The binder covered a patch of helix, loop and strand where nonpolar and aromatic side chains lay beside charged ones. This surface belonged to a BlaI/MecI/CopY family transcriptional regulator from Dubosiella, possibly just one domain of it.

Target sequence: MKILTGREFEVMKVIWDANKSLSAGEIQNKLPDLSIYSVQQVLRKLLKDGFVYIEKSKIQVKALTRFFAPVIKESDYVHSFISPQSSFEIASWLIQETQDKEAIQRIEKLIREKKKEWESLDE

Starting nanobody: QVQLVESGGGSVQAGGSLRLSCAASGSTSSIKTYGWFRQAPGKEREGVAALLIEPGLTYYANSVKGRFTVSLDNAKNTVYLQMNSLKPEDTALYYCAASRLTFVDTLTVSNYAYWGQGTQVTVSA

In silico complex, binder last:
Amino acid sequence: MKILTGREFEVMKVIWDANKSLSAGEIQNKLPDLSIYSVQQVLRKLLKDGFVYIEKSKIQVKALTRFFAPVIKESDYVHSFISPQSSFEIASWLIQETQDKEAIQRIEKLIREKKKEWESLDE
Amino acid sequence: QVQLVESGGGSVQAGGSLRLSCAASGSTSSIKTYGWFRQAPGKEREGVAALLIEPGLTYYANSVKGRFTVSLDNAKNTVYLQMNSLKPEDTALYYCAASRLTFVDTLTVSNYAYWGQGTQVTVSA
């Protein structure tokens, strides 16, 4: 998977942190150090490289406004670059540090499902 | 543990159509990506089409764009490849593939962990 540049990652981080698709203007509002032109250039490259897609388009203020959403999740991006051992260390750290009981319950469910899969392979 | 079984291959004259099916069984709820690949005799396996279940995006090799359509019936765990305007150069063994991961490089063979046995497509001039 292609490594994002610093500006590409900043734009992707804004998009990944949103719960909705975002226009270039909305992204730029979160990145005051970038011009709207720079945001648009970065978005064009991210679109070409497959990191974002245009989820919807609307006519706003006499122009077509495109709204961008991520193709892959942030976890998919990070997972593609880190080793299995580093992945284990991050998961262990998360389990040890979290205060979120619901997250622990979700992890426990995944462990049970994996053990079930192993049992069917042993037959 | 995911099993994939392709069907719908056969012989057809150039300009014809075929629809391939791929039935997925086993632990299918965690599949995030389906792909169709093909391999002609003496050639490397190449990506044809891919479908990302979430967000529901499809991808095609340039050689098949506008002619092939990938789709998913999620209730049946079956992915389809509709192949129209077939050409002799489409002759190959067609494979269904699946992954529990999502990728931006969706037509890359090494990204897929689960594979079917393949179904032959032969297009005569």

All structures were computed, and every verdict rests on a prediction rather than a measurement of affinity. Residues are numbered sequentially along each chain, without an antibody numbering scheme.

Initially, the binder's CDR2 rested P55 on target Y53, and L57 on Y53 and V71. In CDR3, L101 met target H79, T102 met I72, and V104 lay against G50, F51 and I72. Each candidate was compared with its parent, the best design up to then.

## Candidate 1: positions 100 and 102

For R to H at position 100 with T to R at position 102, the predicted change in binding was an increase. Position 100 made no stable contact either way. R102 traded threonine's contact with target I72 for packing and a salt bridge with D76, despite the nearby positive K73. That bridge plausibly helped, though neither edit was tested alone. Both entered the parent.

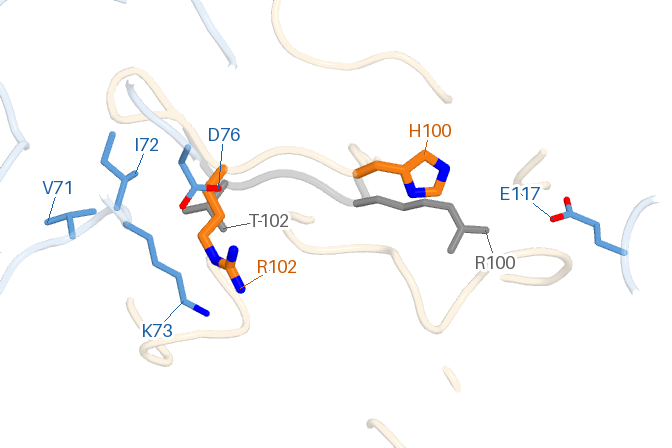
Binder edits T102R and R100H near target I72, K73, D76 and E117, with old side chains gray, new ones orange and target residues blue. The close-ups each come from a single predicted structure, whose polar contacts are dashed; the text counts only contacts that most of the models share.

## Candidate 2: position 101

Swapping L to F at position 101 left an about equally good binder in the prediction. Both side chains lay against target H79, so an aromatic ring apparently added little to what leucine supplied. The parent kept L101.

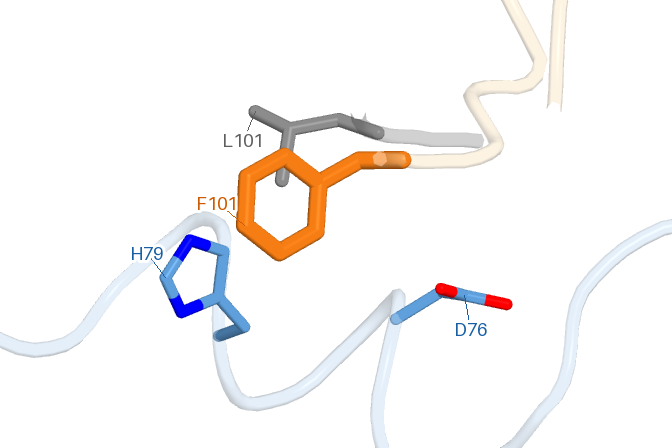
Binder edit L101F beside target D76 and H79.

## Candidate 3: position 104

The variant with V to A at position 104 was predicted to bind far less strongly. Valine had covered target G50, F51 and I72, whereas the variant could not be placed reliably. A lone methyl group was probably too small for this nonpolar patch. V104 stayed.

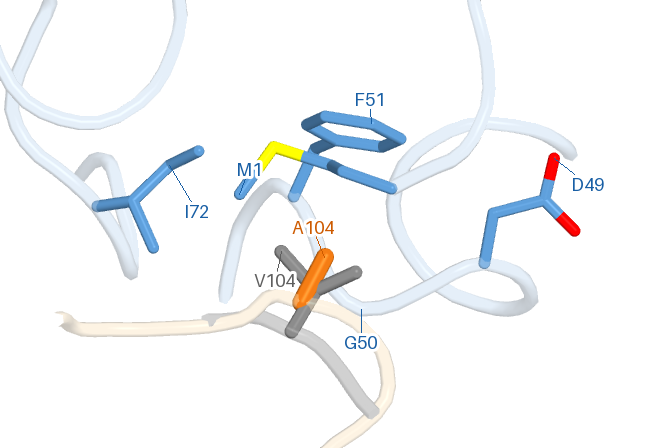
Binder edit V104A near target G50, F51 and I72.

## Candidate 4: positions 27 and 102

With S to K at position 27, in CDR1, and R to Q at position 102, computed binding decreased. S27 had hydrogen-bonded to target E117, which lysine only grazed. Neutral Q102 still leaned on target D76 but lost the salt bridge, and binder K32 formed one instead. Either loss could have mattered, and neither edit was kept.

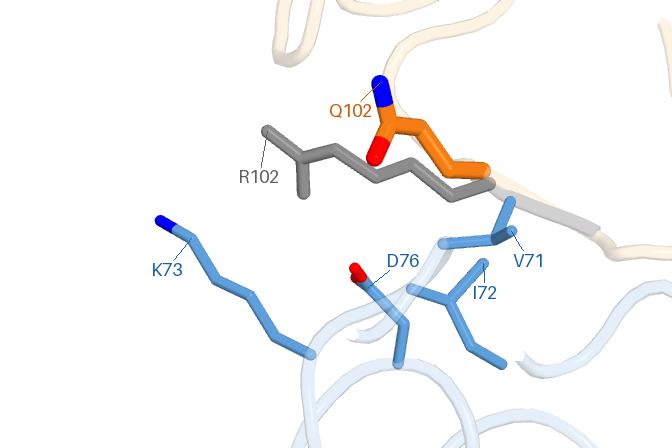
Binder edit R102Q near target K73 and D76.

## Candidate 5: position 104

Changing V to I at position 104 gave a stronger predicted binder. Isoleucine retained target G50, F51 and I72 and also reached M1, suggesting that its extra carbon filled available space. Binder Q1 gained packing against target L121, and R102 against K73. This became the parent.

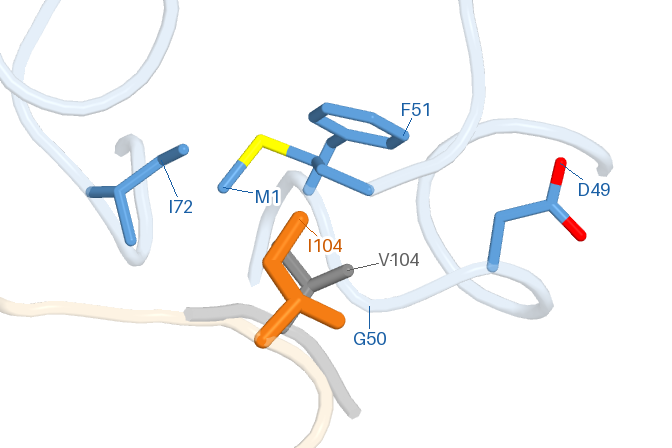
Binder edit V104I among target M1, G50, F51 and I72.

## Candidate 6: position 55

The candidate with P to S at position 55 was expected to bind much more weakly. Proline's ring had rested on target Y53, which serine hardly reached. Losing that nonpolar contact, and perhaps proline's stiffening of CDR2, could explain the drop. P55 remained.

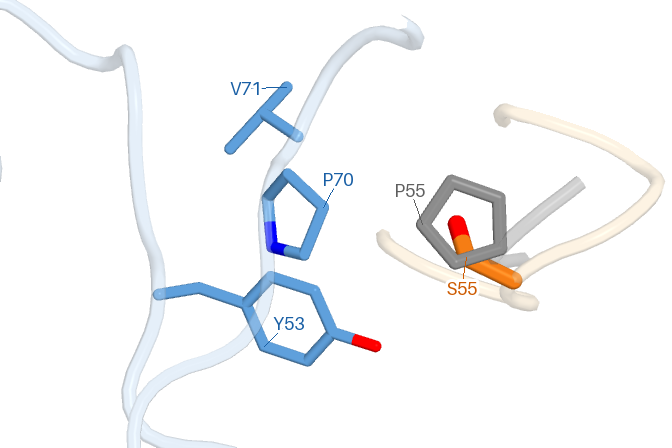
Binder edit P55S beside target Y53.

## Candidate 7: position 57

For L to V at position 57, predicted binding fell sharply. Leucine had spanned target Y53 and V71, but the shorter valine held only Y53. Binder P55 picked up V71, while R102 stopped packing against target K73. Leucine's reach seemed important, and it stayed.

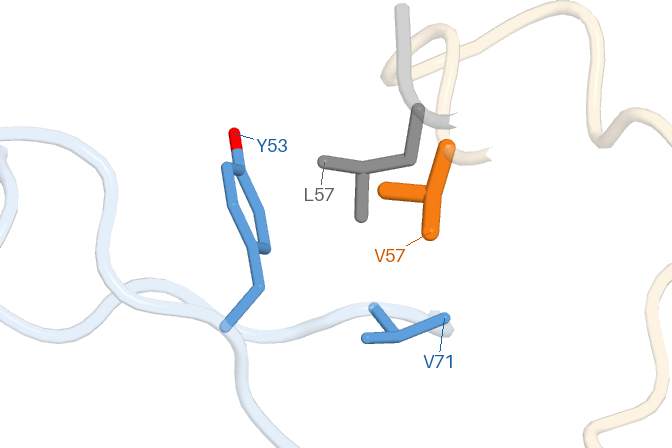
Binder edit L57V beside target Y53 and V71.

## Candidate 8: positions 101 and 102

Introducing L to S at position 101 and R to D at position 102 made a far weaker binder by prediction. No dependable binding arrangement emerged. Serine offered less surface to target H79, and aspartate would probably repel target D76, arginine's former partner. Their effects could not be separated, and both were discarded.

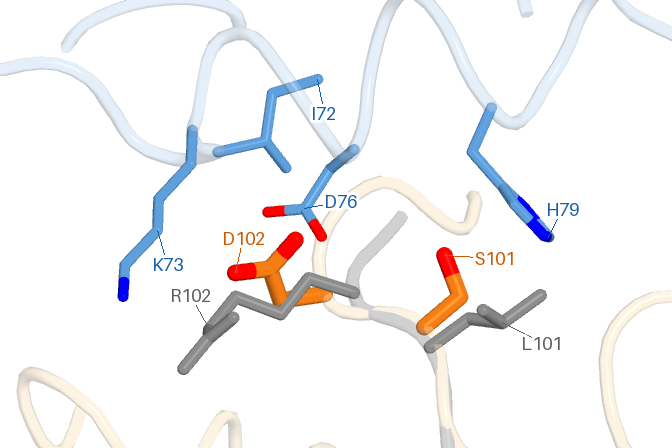
Binder edits R102D and L101S near target K73, D76 and H79, with the variant laid onto the parent's pose.

## Candidate 9: positions 57 and 101

The variant combining L to F at position 57 and L to I at position 101 bound less strongly in the model. F57 still met target Y53 and V71, I101 still met H79, and binder D105 gained a hydrogen bond to the target's M1 backbone. However, binder P55 lost its packing on Y53, and R102 on K73. The new shapes may have displaced their neighbours. Both leucines stayed.

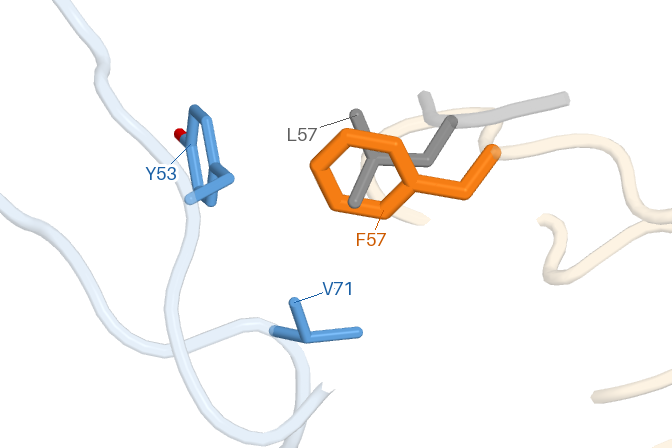
Binder edit L57F beside target Y53 and V71.

## Candidate 10: positions 102 and 104

Pairing R to T at position 102 with I to A at position 104 brought a large decrease in predicted binding. The variant's placement was uncertain. Threonine could not form a salt bridge with target D76, and alanine offered little to the patch around F51. Alanine's earlier result suggested that it alone might explain the drop. The parent stood.

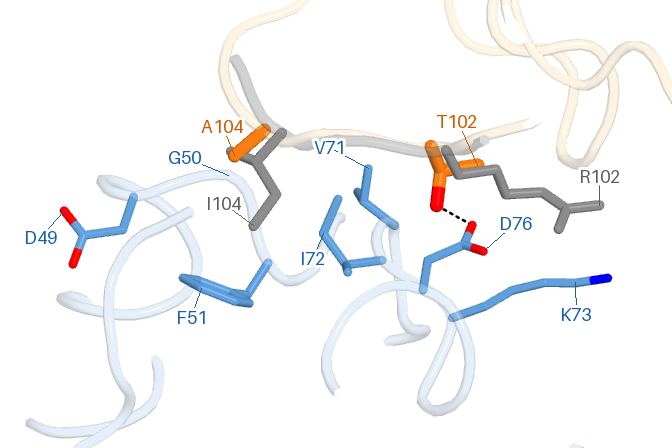
Binder edits R102T and I104A near target F51, I72 and D76.

## Candidate 11: position 54

Swapping E to I at position 54 was predicted to leave a weaker binder. Glutamate had only brushed target K73, and isoleucine only brushed V71. Binder Q1 lost a backbone hydrogen bond to target E117, and R102 its packing on K73. Glutamate may have attracted that lysine from a distance, and it was retained.

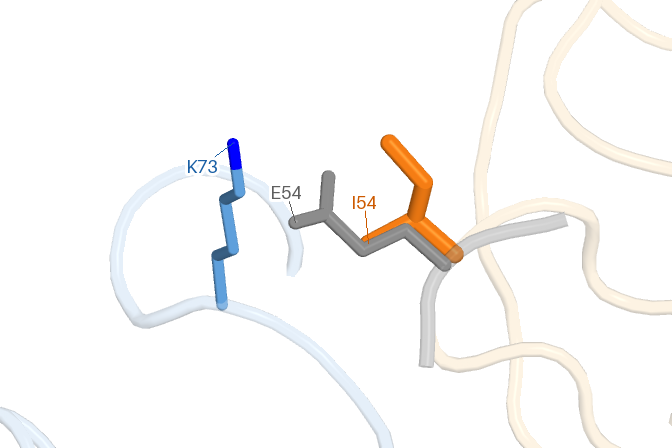
Binder edit E54I near target K73.

## Candidate 12: position 52

The candidate with L to D at position 52 was expected to bind far less strongly. It had no trustworthy modelled position on the target. Leucine had scarcely touched target V71, so contacts explained little; a charge here may have disturbed CDR2 itself. L52 stayed.

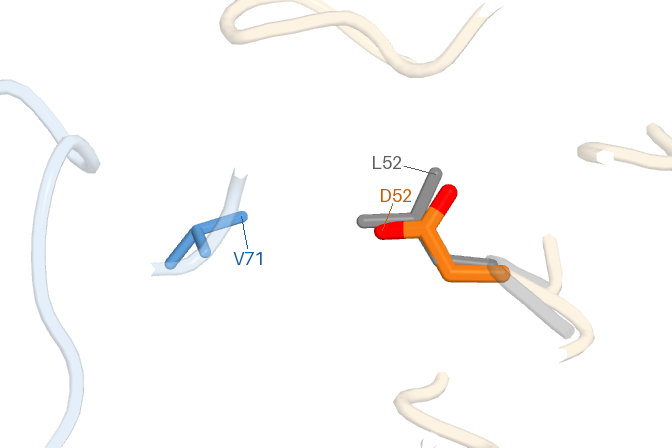
Binder edit L52D near target V71, with the variant laid onto the parent's pose.

## Candidate 13: positions 59 and 102

For Y to W at position 59 with R to D at position 102, computed binding dropped steeply. The model could not settle on an interface. Y59 had merely skimmed target V71, whereas R102 had paired with D76. Charge reversal was again the likely cause, though tryptophan's bulk could have contributed. Neither edit advanced.

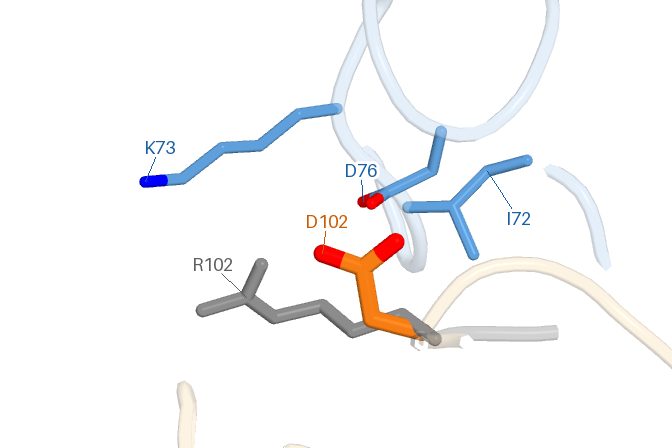
Binder edit R102D near target K73 and D76, with the variant laid onto the parent's pose.

## Candidate 14: position 59

Changing Y to I at position 59 yielded a weaker predicted binder. Tyrosine's faint contact with target V71 disappeared, as did binder L101's packing against target H79. The tyrosine may therefore have supported the interface indirectly, and the parent kept it.

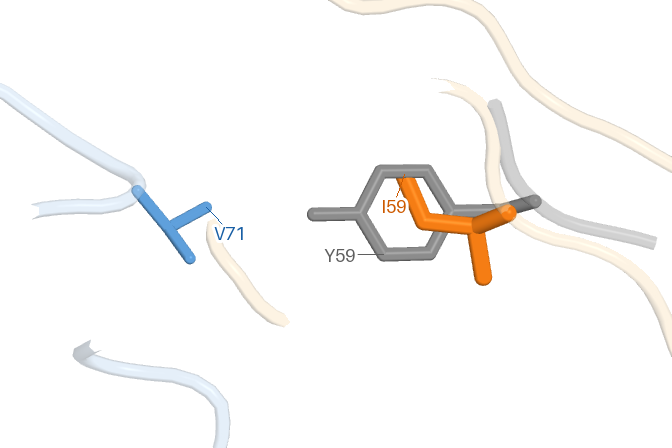
Binder edit Y59I near target V71.

## Candidate 15: position 55

The variant with P to H at position 55 was modelled as binding less strongly. Histidine kept proline's contact with target Y53, added V71, and hydrogen-bonded to Y53 and the P70 backbone, while binder S27 lost its bond to target E117. The added contacts did not explain the decline. As with serine, proline's rigidity may have been missed, and P55 stayed.

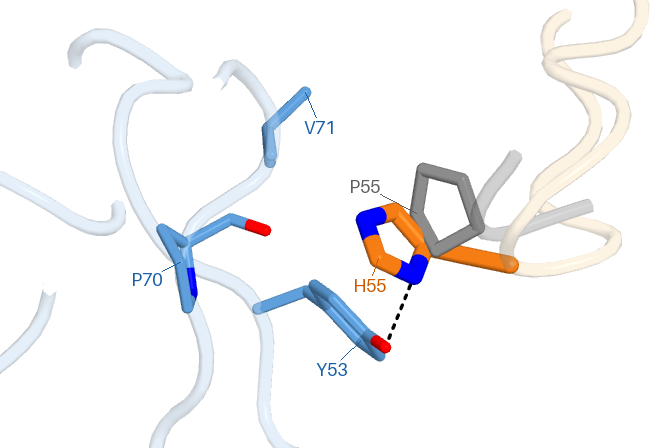
Binder edit P55H among target Y53, P70 and V71.

## Candidate 16: position 32

With K to D at position 32, in CDR1, predicted binding increased. Lysine had made no lasting contact in the parent, but aspartate formed a salt bridge with target K73, despite lying near D76. Binder R102 gained packing on target I72 and hydrogen bonds involving backbone at V71 and D76. These gains apparently outweighed the loss of binder Q1's contacts with target E117 and L121, and S27's with E117. The edit was kept.

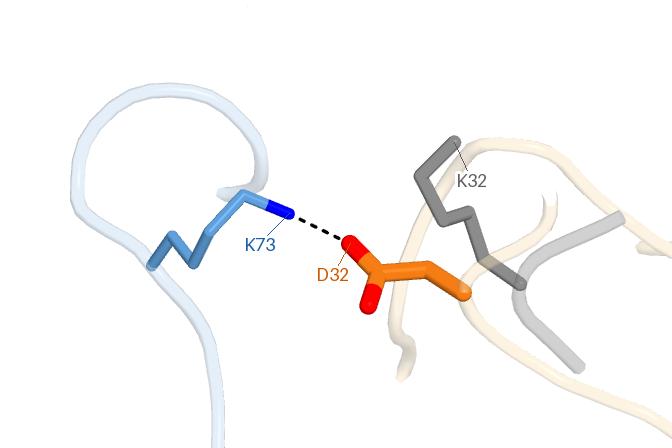
Binder edit K32D beside target K73.

## The resulting design

Candidate 16 was the best overall, carrying D32, H100, R102 and I104. It was predicted to bind far more strongly than the starting design, with moderate confidence in its interface.

Final sequence: QVQLVESGGGSVQAGGSLRLSCAASGSTSSIDTYGWFRQAPGKEREGVAALLIEPGLTYYANSVKGRFTVSLDNAKNTVYLQMNSLKPEDTALYYCAASHLRFIDTLTVSNYAYWGQGTQVTVSA

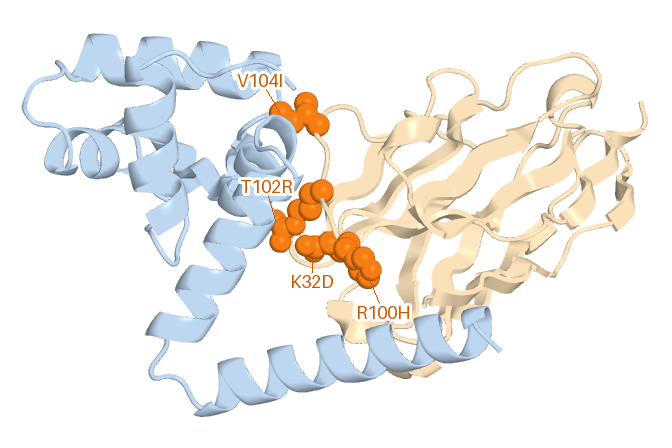
The whole final complex, with the target pale blue, the binder pale orange and side chains differing from the start as orange spheres.

The predictions favored nonpolar contacts around complementary charges. Binder position 104 did best with isoleucine against target M1, G50, F51 and I72. P55 and L57 suited target Y53 and V71, and either leucine or phenylalanine at position 101 suited H79. The best design matched target K73 with binder D32 and target D76 with binder R102, although arginine's contribution was never isolated.

The predictions argued against shrinking positions 57 or 104, replacing P55, or putting aspartate at 102. They also favored keeping binder L52, E54 and Y59, which hardly touched the target but whose tested replacements all lowered computed binding.